# Designing a minibinder for a pyridoxamine 5'-phosphate oxidase N-terminal domain-containing protein

Target sequence: MANQVEPKLIKPLYDELQKERFVTLATIDFETGGPNVNAISWILAKDDETLFFAVDNRSRIVQNINSNNKVVLNIIANESTYSIAGEASLKAEKMEGVPLKLALMSIAVKEVRDVMFYGSKITVEPEYDKTYDKDAAARLDKQVMEAMKKA

Starting binder sequence: GITIDELMEALYDFVFGDDDNHSAAVKEARRSFISLLMKVEKAQEDGMSDEELFERFRSELLFILQIVQKNYDDFEVNESALEKILSALQ

Predicted complex (target, then binder):
């Protein structure tokens, strides 16, 4: 299991990626060629081969992907840690129906690895909270996730 | 005069213009701005006029501007736009 490589999202990961949730995304820095890692939460599995995510359209993530489309998304789920490698592309420079200037990005899934270290499992997943008005946050998340579902 | 939409667009650019800046001032301004943006959007959907929006949100707008002015080097400020915003909030 820990060394198993899958070409598509396994069912537990597909299910976890149906709502706004914490993940990290690795991109290749367009200036240094080194890895950049960012937390994102507007992520959606459209099917077992396709992920959408939204970021600010002036984000360095967009510039990195334009220069080199190889990405890795890391998710802590299913009592483990997974690496989802894929090829990202810009789907829209500015999402419609959202109040922020967000780019819509697509990832073509190429490889899914269980990357948990030997002899252990995740028992508690990270939780996070919003640091601004809760109603504003809920409305924004809903608008972004709905826009991604309709795209 | 300046509309609320023109003001919010300019403020968006001040606050989000430098993706690489992660200072406490920038983070606070971004949090406050997103909260304000969603409240303004809701009030516009409810039919509030531009004049009512400026009156209702004056203190929140001034709070964000105070962060920007006190931490000027952390933000991408257009001076002409800033003058128009401050004039509109008198």
């Amino acid at each position: 299991m820990a060394n198993q490589v899958e070409p598509k999202l396994i069912k537990p990961l597909y299910d976890e990626l149906q709502k706004e949730r914490f993940v990290t995304l690795a991109t290749i820095d367009f200036e240094t060629g080194g890895p950049n890692v960012n937390a994102i939460s507007w992520i959606l599995a459209k099917d077992d081969e396709t992920l959408f995510f939204a970021v600010d359209n002036r984000s360095r993530i967009v510039q990195n992907i334009n220069s080199n489309n190889k990405v890795v998304l890391n998710i802590i789920a299913n009592e483990s840690t997974y690496s989802i490698a894929g090829e990202a592309s810009l789907k829209a420079e500015k999402m419609e129906g959202v109040p922020l200037k967000l780019a819509l990005m697509s990832i073509a899934v190429k490889e899914v690895r269980d990357v948990m270290f030997y002899g252990s499992k995740i028992t508690v997943e990270p939780e996070y909270d919003k640091t601004y008005d809760k109603d504003a946050a809920a409305r924004l998340d809903k608008q972004v996730m709905e826009a991604m579902k309709k795209a | 005069g300046i509309t609320i939409d023109e003001l919010m667009e300019a403020l968006y650019d001040f606050v989000f213009g430098d993706d690489d800046n992660h200072s406490a001032a920038v983070k606070e301004a971004r949090r406050s701005f997103i909260s304000l943006l969603m409240k303004v959007e809701k009030a516009q959907e409810d039919g509030m006029s531009d004049e009512e929006l400026f009156e209702r949100f004056r203190s929140e707008l001034l709070f964000i501007l105070q962060i920007v002015q006190k931490n000027y080097d952390d933000f991408e400020v257009n001076e002409s736009a800033l003058e128009k915003i401050l004039s509109a909030l008198q």

All structures and binding outcomes here came from computational prediction, not from experiments.

## The first loop and its flanking helices

The first mutant combined Phe16→Leu, in the binder's first loop, with Arg31→Lys, in helix 2, and was predicted to bind about as tightly as the starting design. Leucine, like phenylalanine, only grazed the target, and lysine rested against target Thr131 as arginine had. Binder Asp19 lost a hydrogen bond and Ser35 lost a contact, at no evident net cost. The starting design remained the current lead.

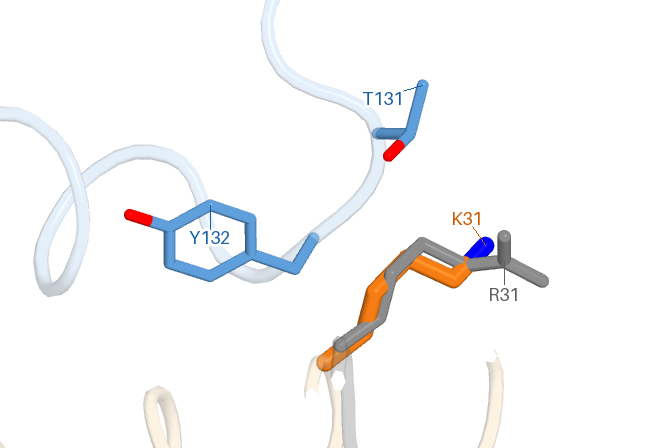
Arg31→Lys near target Thr131 and Tyr132, with the old side chain gray, the new one orange and target residues blue. These views use one predicted model apiece and draw its polar contacts as dashes; the text goes by what most predictions agree on, which may be fewer bonds.

Glu9→Asp in helix 1, with Ile34→Pro in helix 2, was expected to give a weaker binder. Glu9 had formed a salt bridge with target Lys101, and Ile34 had lain against target Tyr132. The mutant could not be placed reliably, so its contacts were unknown. Proline disrupts helices and aspartate has less reach than glutamate, so either might have contributed.

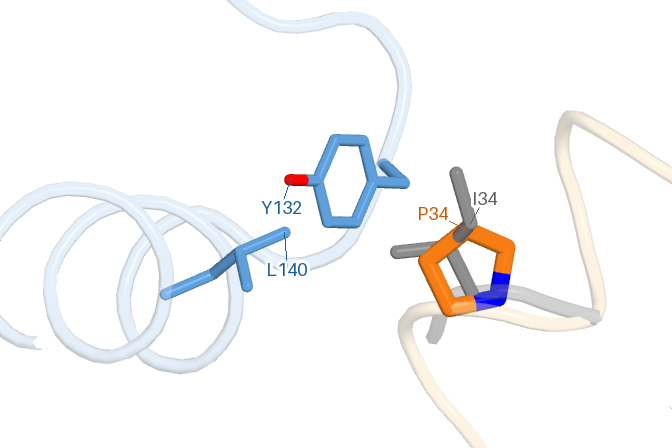
Ile34→Pro with target Tyr132 and Leu140.

The helix 2 pair Met38→Phe and Lys39→Arg was predicted to destabilize the complex. Met38 had nestled among target Pro99, Ala136, Arg139 and Leu140, while Lys39 touched target Asp133. No dependable binding arrangement emerged. A rigid ring may have fitted less well than flexible methionine, although the edits were not separated.

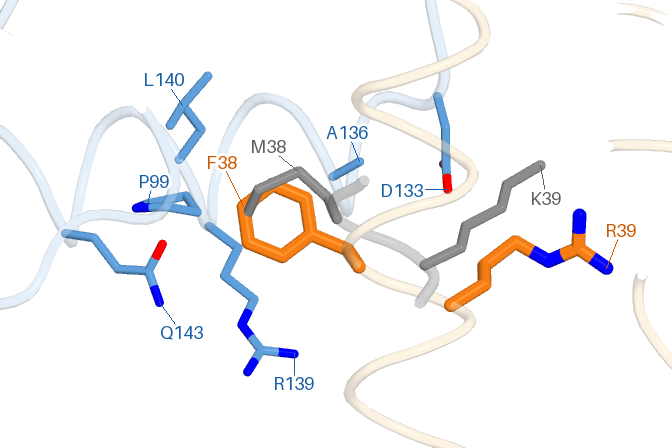
Met38→Phe and Lys39→Arg with target Pro99, Asp133, Ala136, Arg139, Leu140 and Gln143.

Phe16→Met, alone in the loop, was predicted to bind more tightly. Both side chains merely brushed target Asp56 and Arg58, so the local contacts did not explain the gain. Elsewhere, binder Ser35 gained a hydrogen bond to the backbone of target Asp133, while binder Asp19 lost one to the backbone of target Arg60. This mutant became the current lead.

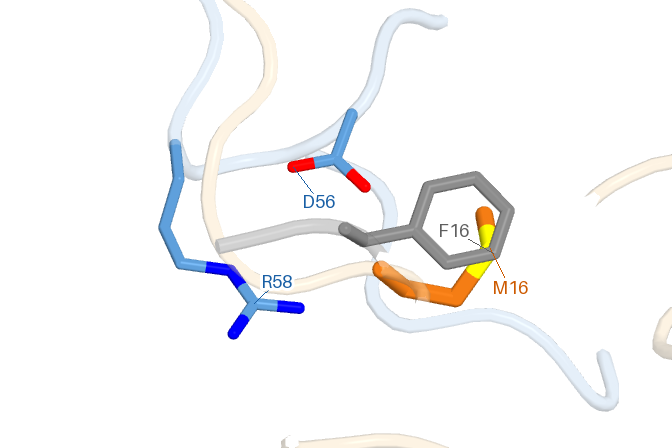
Phe16→Met beside target Asp56 and Arg58.

With Arg31→Ala, predicted binding was essentially unchanged. Alanine scarcely reached target Thr131 and Tyr132, and binder Ser35 lost its new hydrogen bond. Arginine's contact with the threonine had apparently been worth little. The edit was not kept.

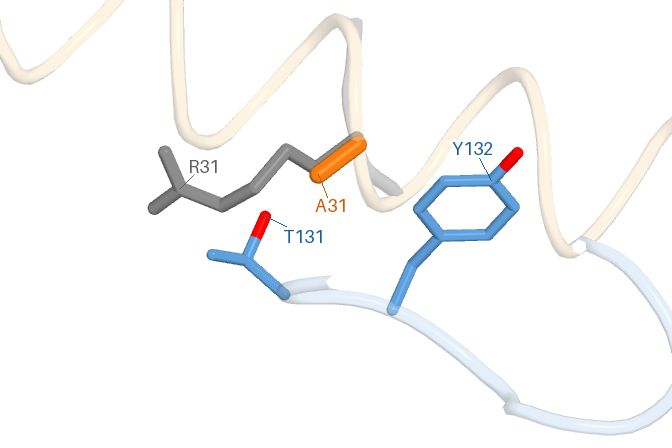
Arg31→Ala near target Thr131 and Tyr132.

Asp19→Tyr in the loop and Leu37→Trp in helix 2 made the design far less likely to bind, by the model. Asp19 had sat against target Ser59, and Leu37 against target Pro99. Either large aromatic might have crowded its site, but the mutant's position was too uncertain to tell.

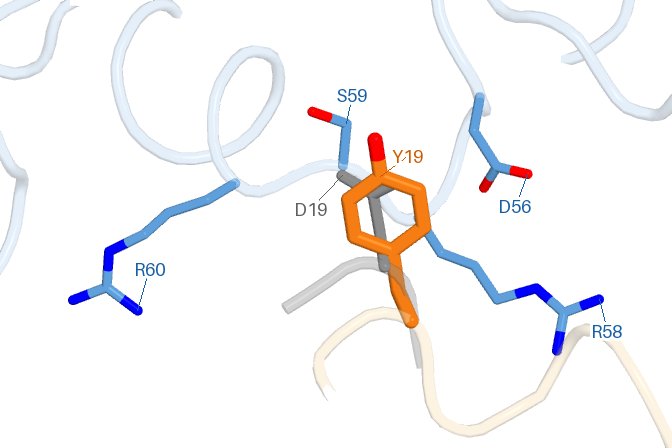
Asp19→Tyr with target Asp56, Arg58, Ser59 and Arg60.

## Helix 2 along target Thr131 to Gln143

Arg31→Asp together with Ser35→Thr was predicted to stabilize the complex greatly. Where arginine had simply leaned on target Thr131, aspartate hydrogen-bonded to it and also lay against target Tyr132. Thr35 kept serine's bond to the backbone of target Asp133 and added close contact with that residue, plausibly through its extra methyl group. Both edits entered the current lead.

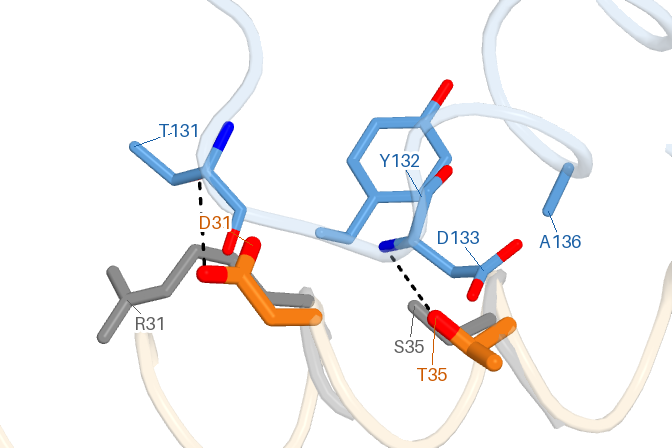
Arg31→Asp and Ser35→Thr with target Thr131, Tyr132, Asp133 and Ala136.

The mutant carrying Glu9→Tyr and Met38→Val was predicted to bind more weakly. Tyrosine replaced the salt bridge to target Lys101 with simple contact. The shorter valine still met target Ala136 and Arg139 but no longer reached Pro99 or Leu140, and binder Leu37 also lost touch with target Pro99. Either set of losses could have mattered.

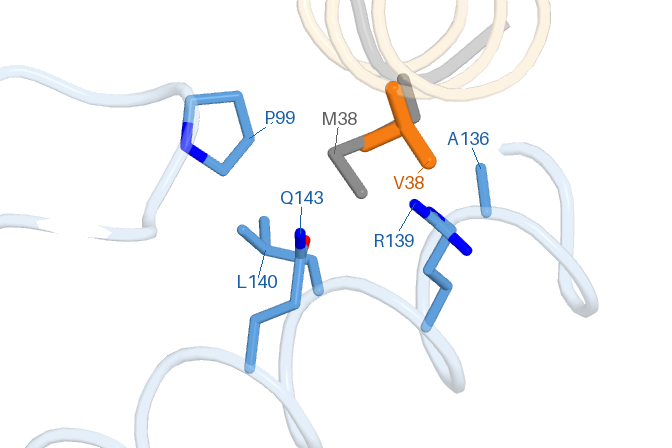
Met38→Val with target Pro99, Ala136, Arg139, Leu140 and Gln143.

## The surfaces around target Lys101 and Arg139

Glu9→Ser and Tyr12→Glu, both in helix 1, were expected to make a stronger binder. Ser9 exchanged the salt bridge with target Lys101 for hydrogen bonds, including one from its own backbone. Glu12 preserved tyrosine's contacts with target Leu100 and Lys101, including the bond to the lysine's backbone, and added a salt bridge to target Arg58. It gave up a hydrogen bond to target Asp56 and placed a like charge nearby, a cost the gains apparently outweighed. The pair was carried into the current lead.

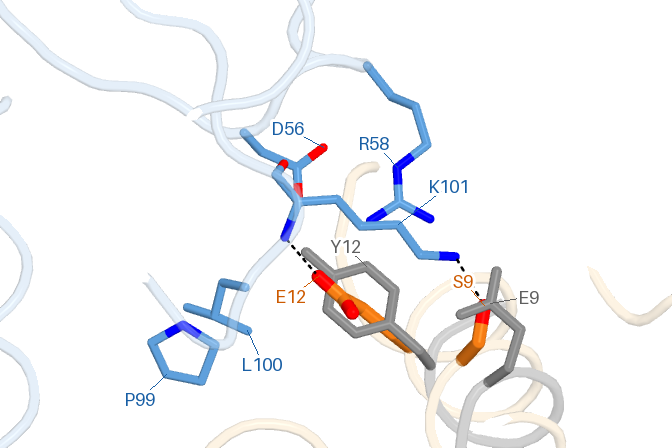
Glu9→Ser and Tyr12→Glu with target Asp56, Arg58, Pro99, Leu100 and Lys101.

Pairing Met38→Val with Glu41→Asp in helix 2 left predicted binding about level. Valine again fell short of target Pro99 and Leu140, and methionine's backbone hydrogen bond to target Arg139 disappeared. Asp41 lacked glutamate's salt bridge to that arginine, but kept the hydrogen bond to target Gln143 and now touched Pro99, perhaps compensating. Valine could therefore be tolerated, though neither edit was adopted.

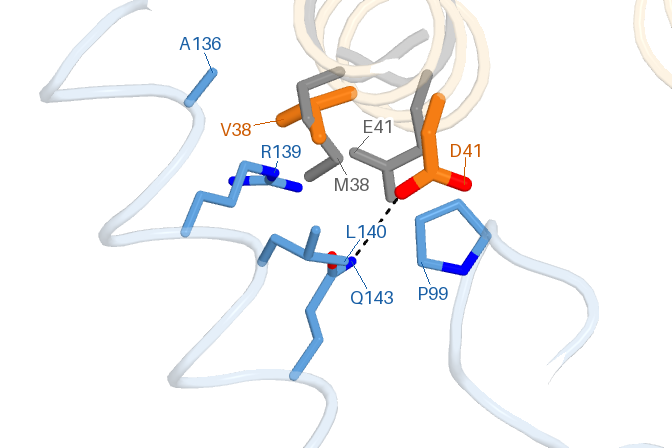
Met38→Val and Glu41→Asp with target Pro99, Ala136, Arg139, Leu140 and Gln143.

## Binder positions 12 and 31

Glu12→Asn with Asp31→Pro was predicted to bind much more weakly. Neutral asparagine made a hydrogen bond to target Arg58 in place of the salt bridge, and lost both target Leu100 and the bond to the Lys101 backbone. Proline made only glancing contact with target Thr131 and Tyr132, and binder Thr35 lost its bond to the target backbone. Both sites suffered, and proline may also have distorted helix 2.

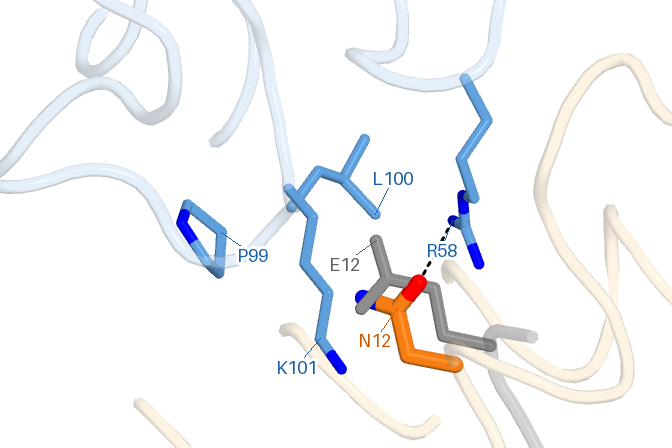
Glu12→Asn with target Arg58, Pro99, Leu100 and Lys101.

On its own, the reversion Asp31→Arg was predicted to destabilize the complex. Arginine still lay against target Thr131 and Tyr132, but the hydrogen bond to Thr131 vanished, as did that from binder Thr35 to the target Asp133 backbone. This isolated a benefit of aspartate. Since arginine, lysine and alanine had performed alike, a short hydrogen-bond acceptor probably offered something that bulk did not.

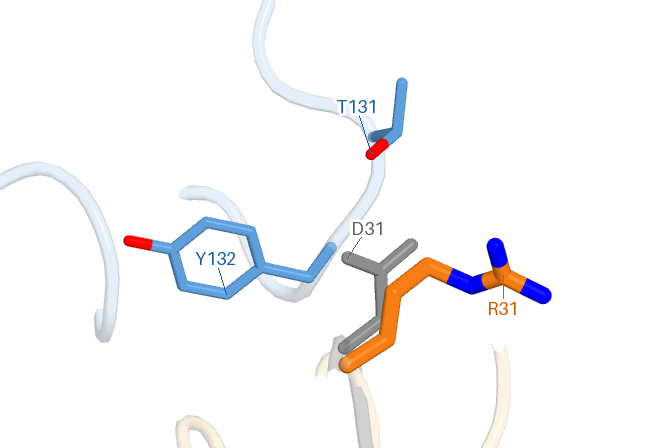
Asp31→Arg beside target Thr131 and Tyr132.

A weaker binder was expected from Glu12→Tyr combined with Met38→Trp. Tyr12 regained its hydrogen bond to target Asp56 but could not form the Arg58 salt bridge. Tryptophan lay toward target Asp133 and Asp135, keeping Ala136 and Arg139 but leaving Pro99 and Leu140, while binder Leu37 lost target Leu100. The ring may have been too bulky for methionine's site, though its effect was not isolated.

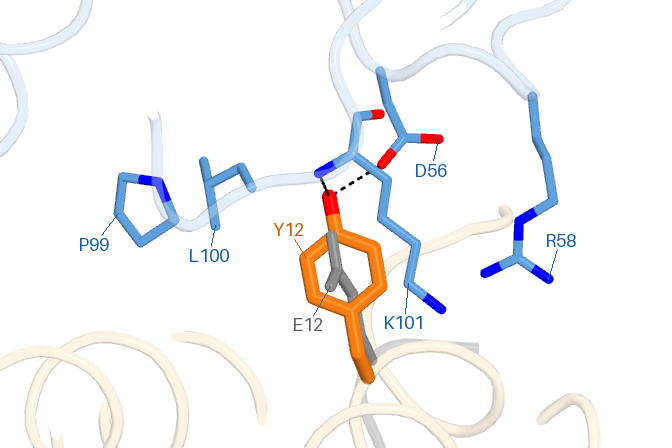
Glu12→Tyr with target Asp56, Arg58, Pro99, Leu100 and Lys101.

## Around target Arg58, and out to helix 3

Asp13→Gln in helix 1, with Met16→Val in the loop, lowered the modelled likelihood of binding. Asp13 had formed salt bridges with target Arg58 and Lys101. Glutamine offered only hydrogen bonds to the arginine, and binder Glu12 lost its salt bridge too. Val16 added a backbone hydrogen bond to target Arg58, which apparently did not make up for the lost charge pairing.

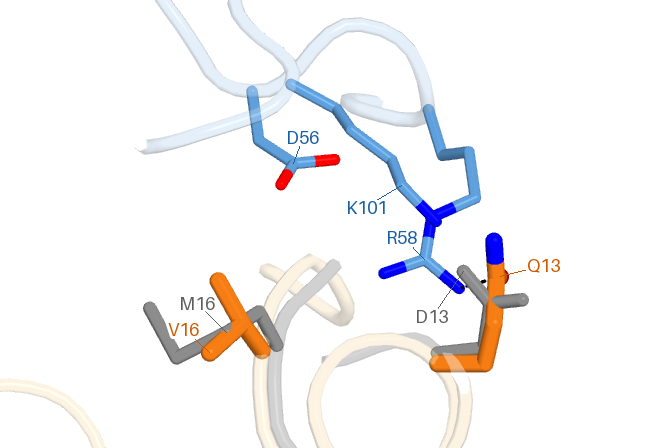
Asp13→Gln and Met16→Val with target Asp56, Arg58 and Lys101.

Asp50→Ser, in helix 3, made no appreciable difference to predicted binding. Neither side chain made sustained contact with the target, which probably explained the result. The current lead kept its aspartate.

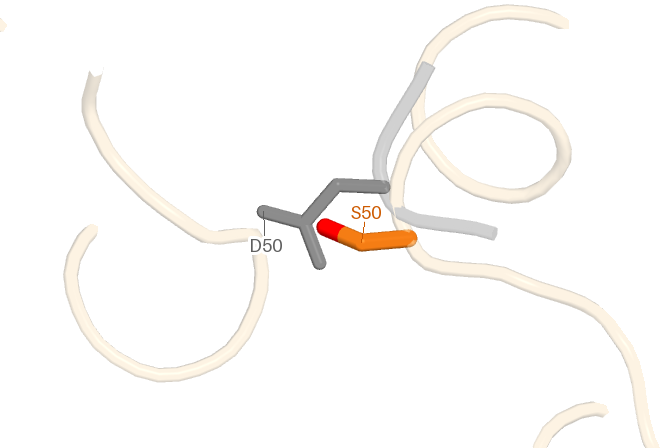
Asp50→Ser, with no target residue close enough to be drawn.

For Asp13→Ser with Leu37→Asn, the prediction was weaker binding. Ser13 lost aspartate's salt bridges, and binder Glu12 again lost its own, although the backbones of binder residues 13 and 16 bonded to target Arg58. Asn37 traded leucine's nonpolar contact with target Pro99 and Leu100 for a hydrogen bond to the Pro99 backbone. Lost charge pairing and lost hydrophobic contact were both plausible causes.

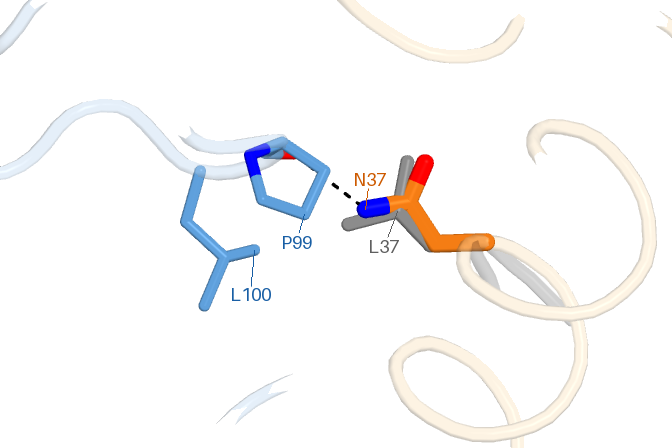
Leu37→Asn beside target Pro99 and Leu100.

The mutant with Glu12→Lys and Glu41→Gln was predicted to bind about as well as the current lead. Lys12 gave up the salt bridge to target Arg58, but bonded to the target Pro99 backbone and stayed against Lys101. Gln41 replaced its salt bridge to target Arg139 with a hydrogen bond and kept Gln143. Binder Ser9 lost its bonds to target Lys101, and Asp13 its bridge to Arg58. New backbone hydrogen bonds, from binder Asp13 and Met16 to target Arg58 and from binder Gly17 to target Asp56, may have offset these losses. The edits were not carried forward.

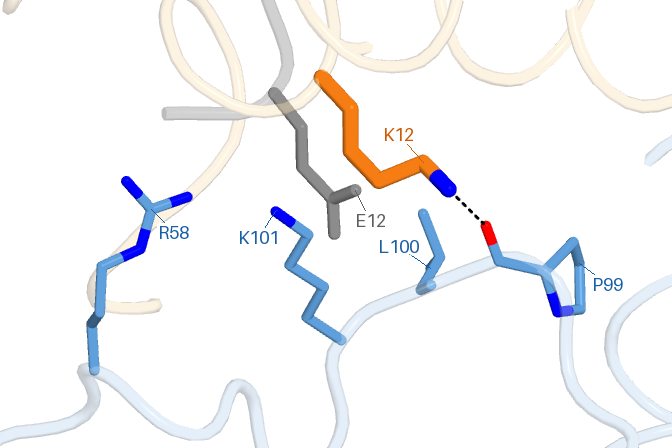
Glu12→Lys with target Arg58, Pro99, Leu100 and Lys101.

## The whole interface

The best design carried Glu9→Ser, Tyr12→Glu, Phe16→Met, Arg31→Asp and Ser35→Thr. It was predicted to bind far more tightly than the starting design, with a confidently modelled interface.

Final binder sequence: GITIDELMSALEDFVMGDDDNHSAAVKEARDSFITLLMKVEKAQEDGMSDEELFERFRSELLFILQIVQKNYDDFEVNESALEKILSALQ

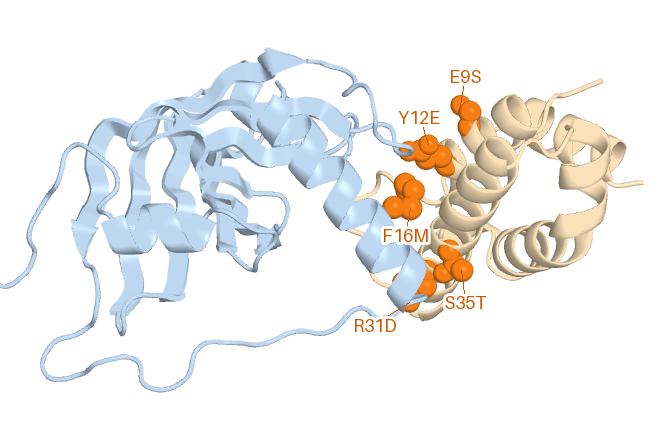
The final complex, with the target pale blue, the binder pale orange and side chains that differ from the start as orange spheres.

In helix 1, the predictions favored small, polar Ser9 and acidic Glu12 and Asp13 facing target Arg58 and Lys101. Both mutants that neutralized Asp13 fared worse, each alongside another edit, whereas position 12 accepted lysine in one combination. In the loop, Met16 was preferred for unclear reasons, and Asp19 hydrogen-bonded to target Ser59 and the Arg60 backbone.

In helix 2, the clearest preference was for Asp31, bonding to target Thr131 and accompanied by Thr35 at the target Asp133 backbone. Nonpolar Ile34, Leu37 and Met38 covered target Tyr132, Pro99, Leu100, Ala136 and Leu140. Binder Glu41 and Glu45 paired with target Arg139, though position 41 tolerated other polar residues that kept the bond to target Gln143.

The predictions argued against proline in helix 2 and large aromatics at binder positions 19, 37 and 38, with the caution that each was tried only alongside another edit.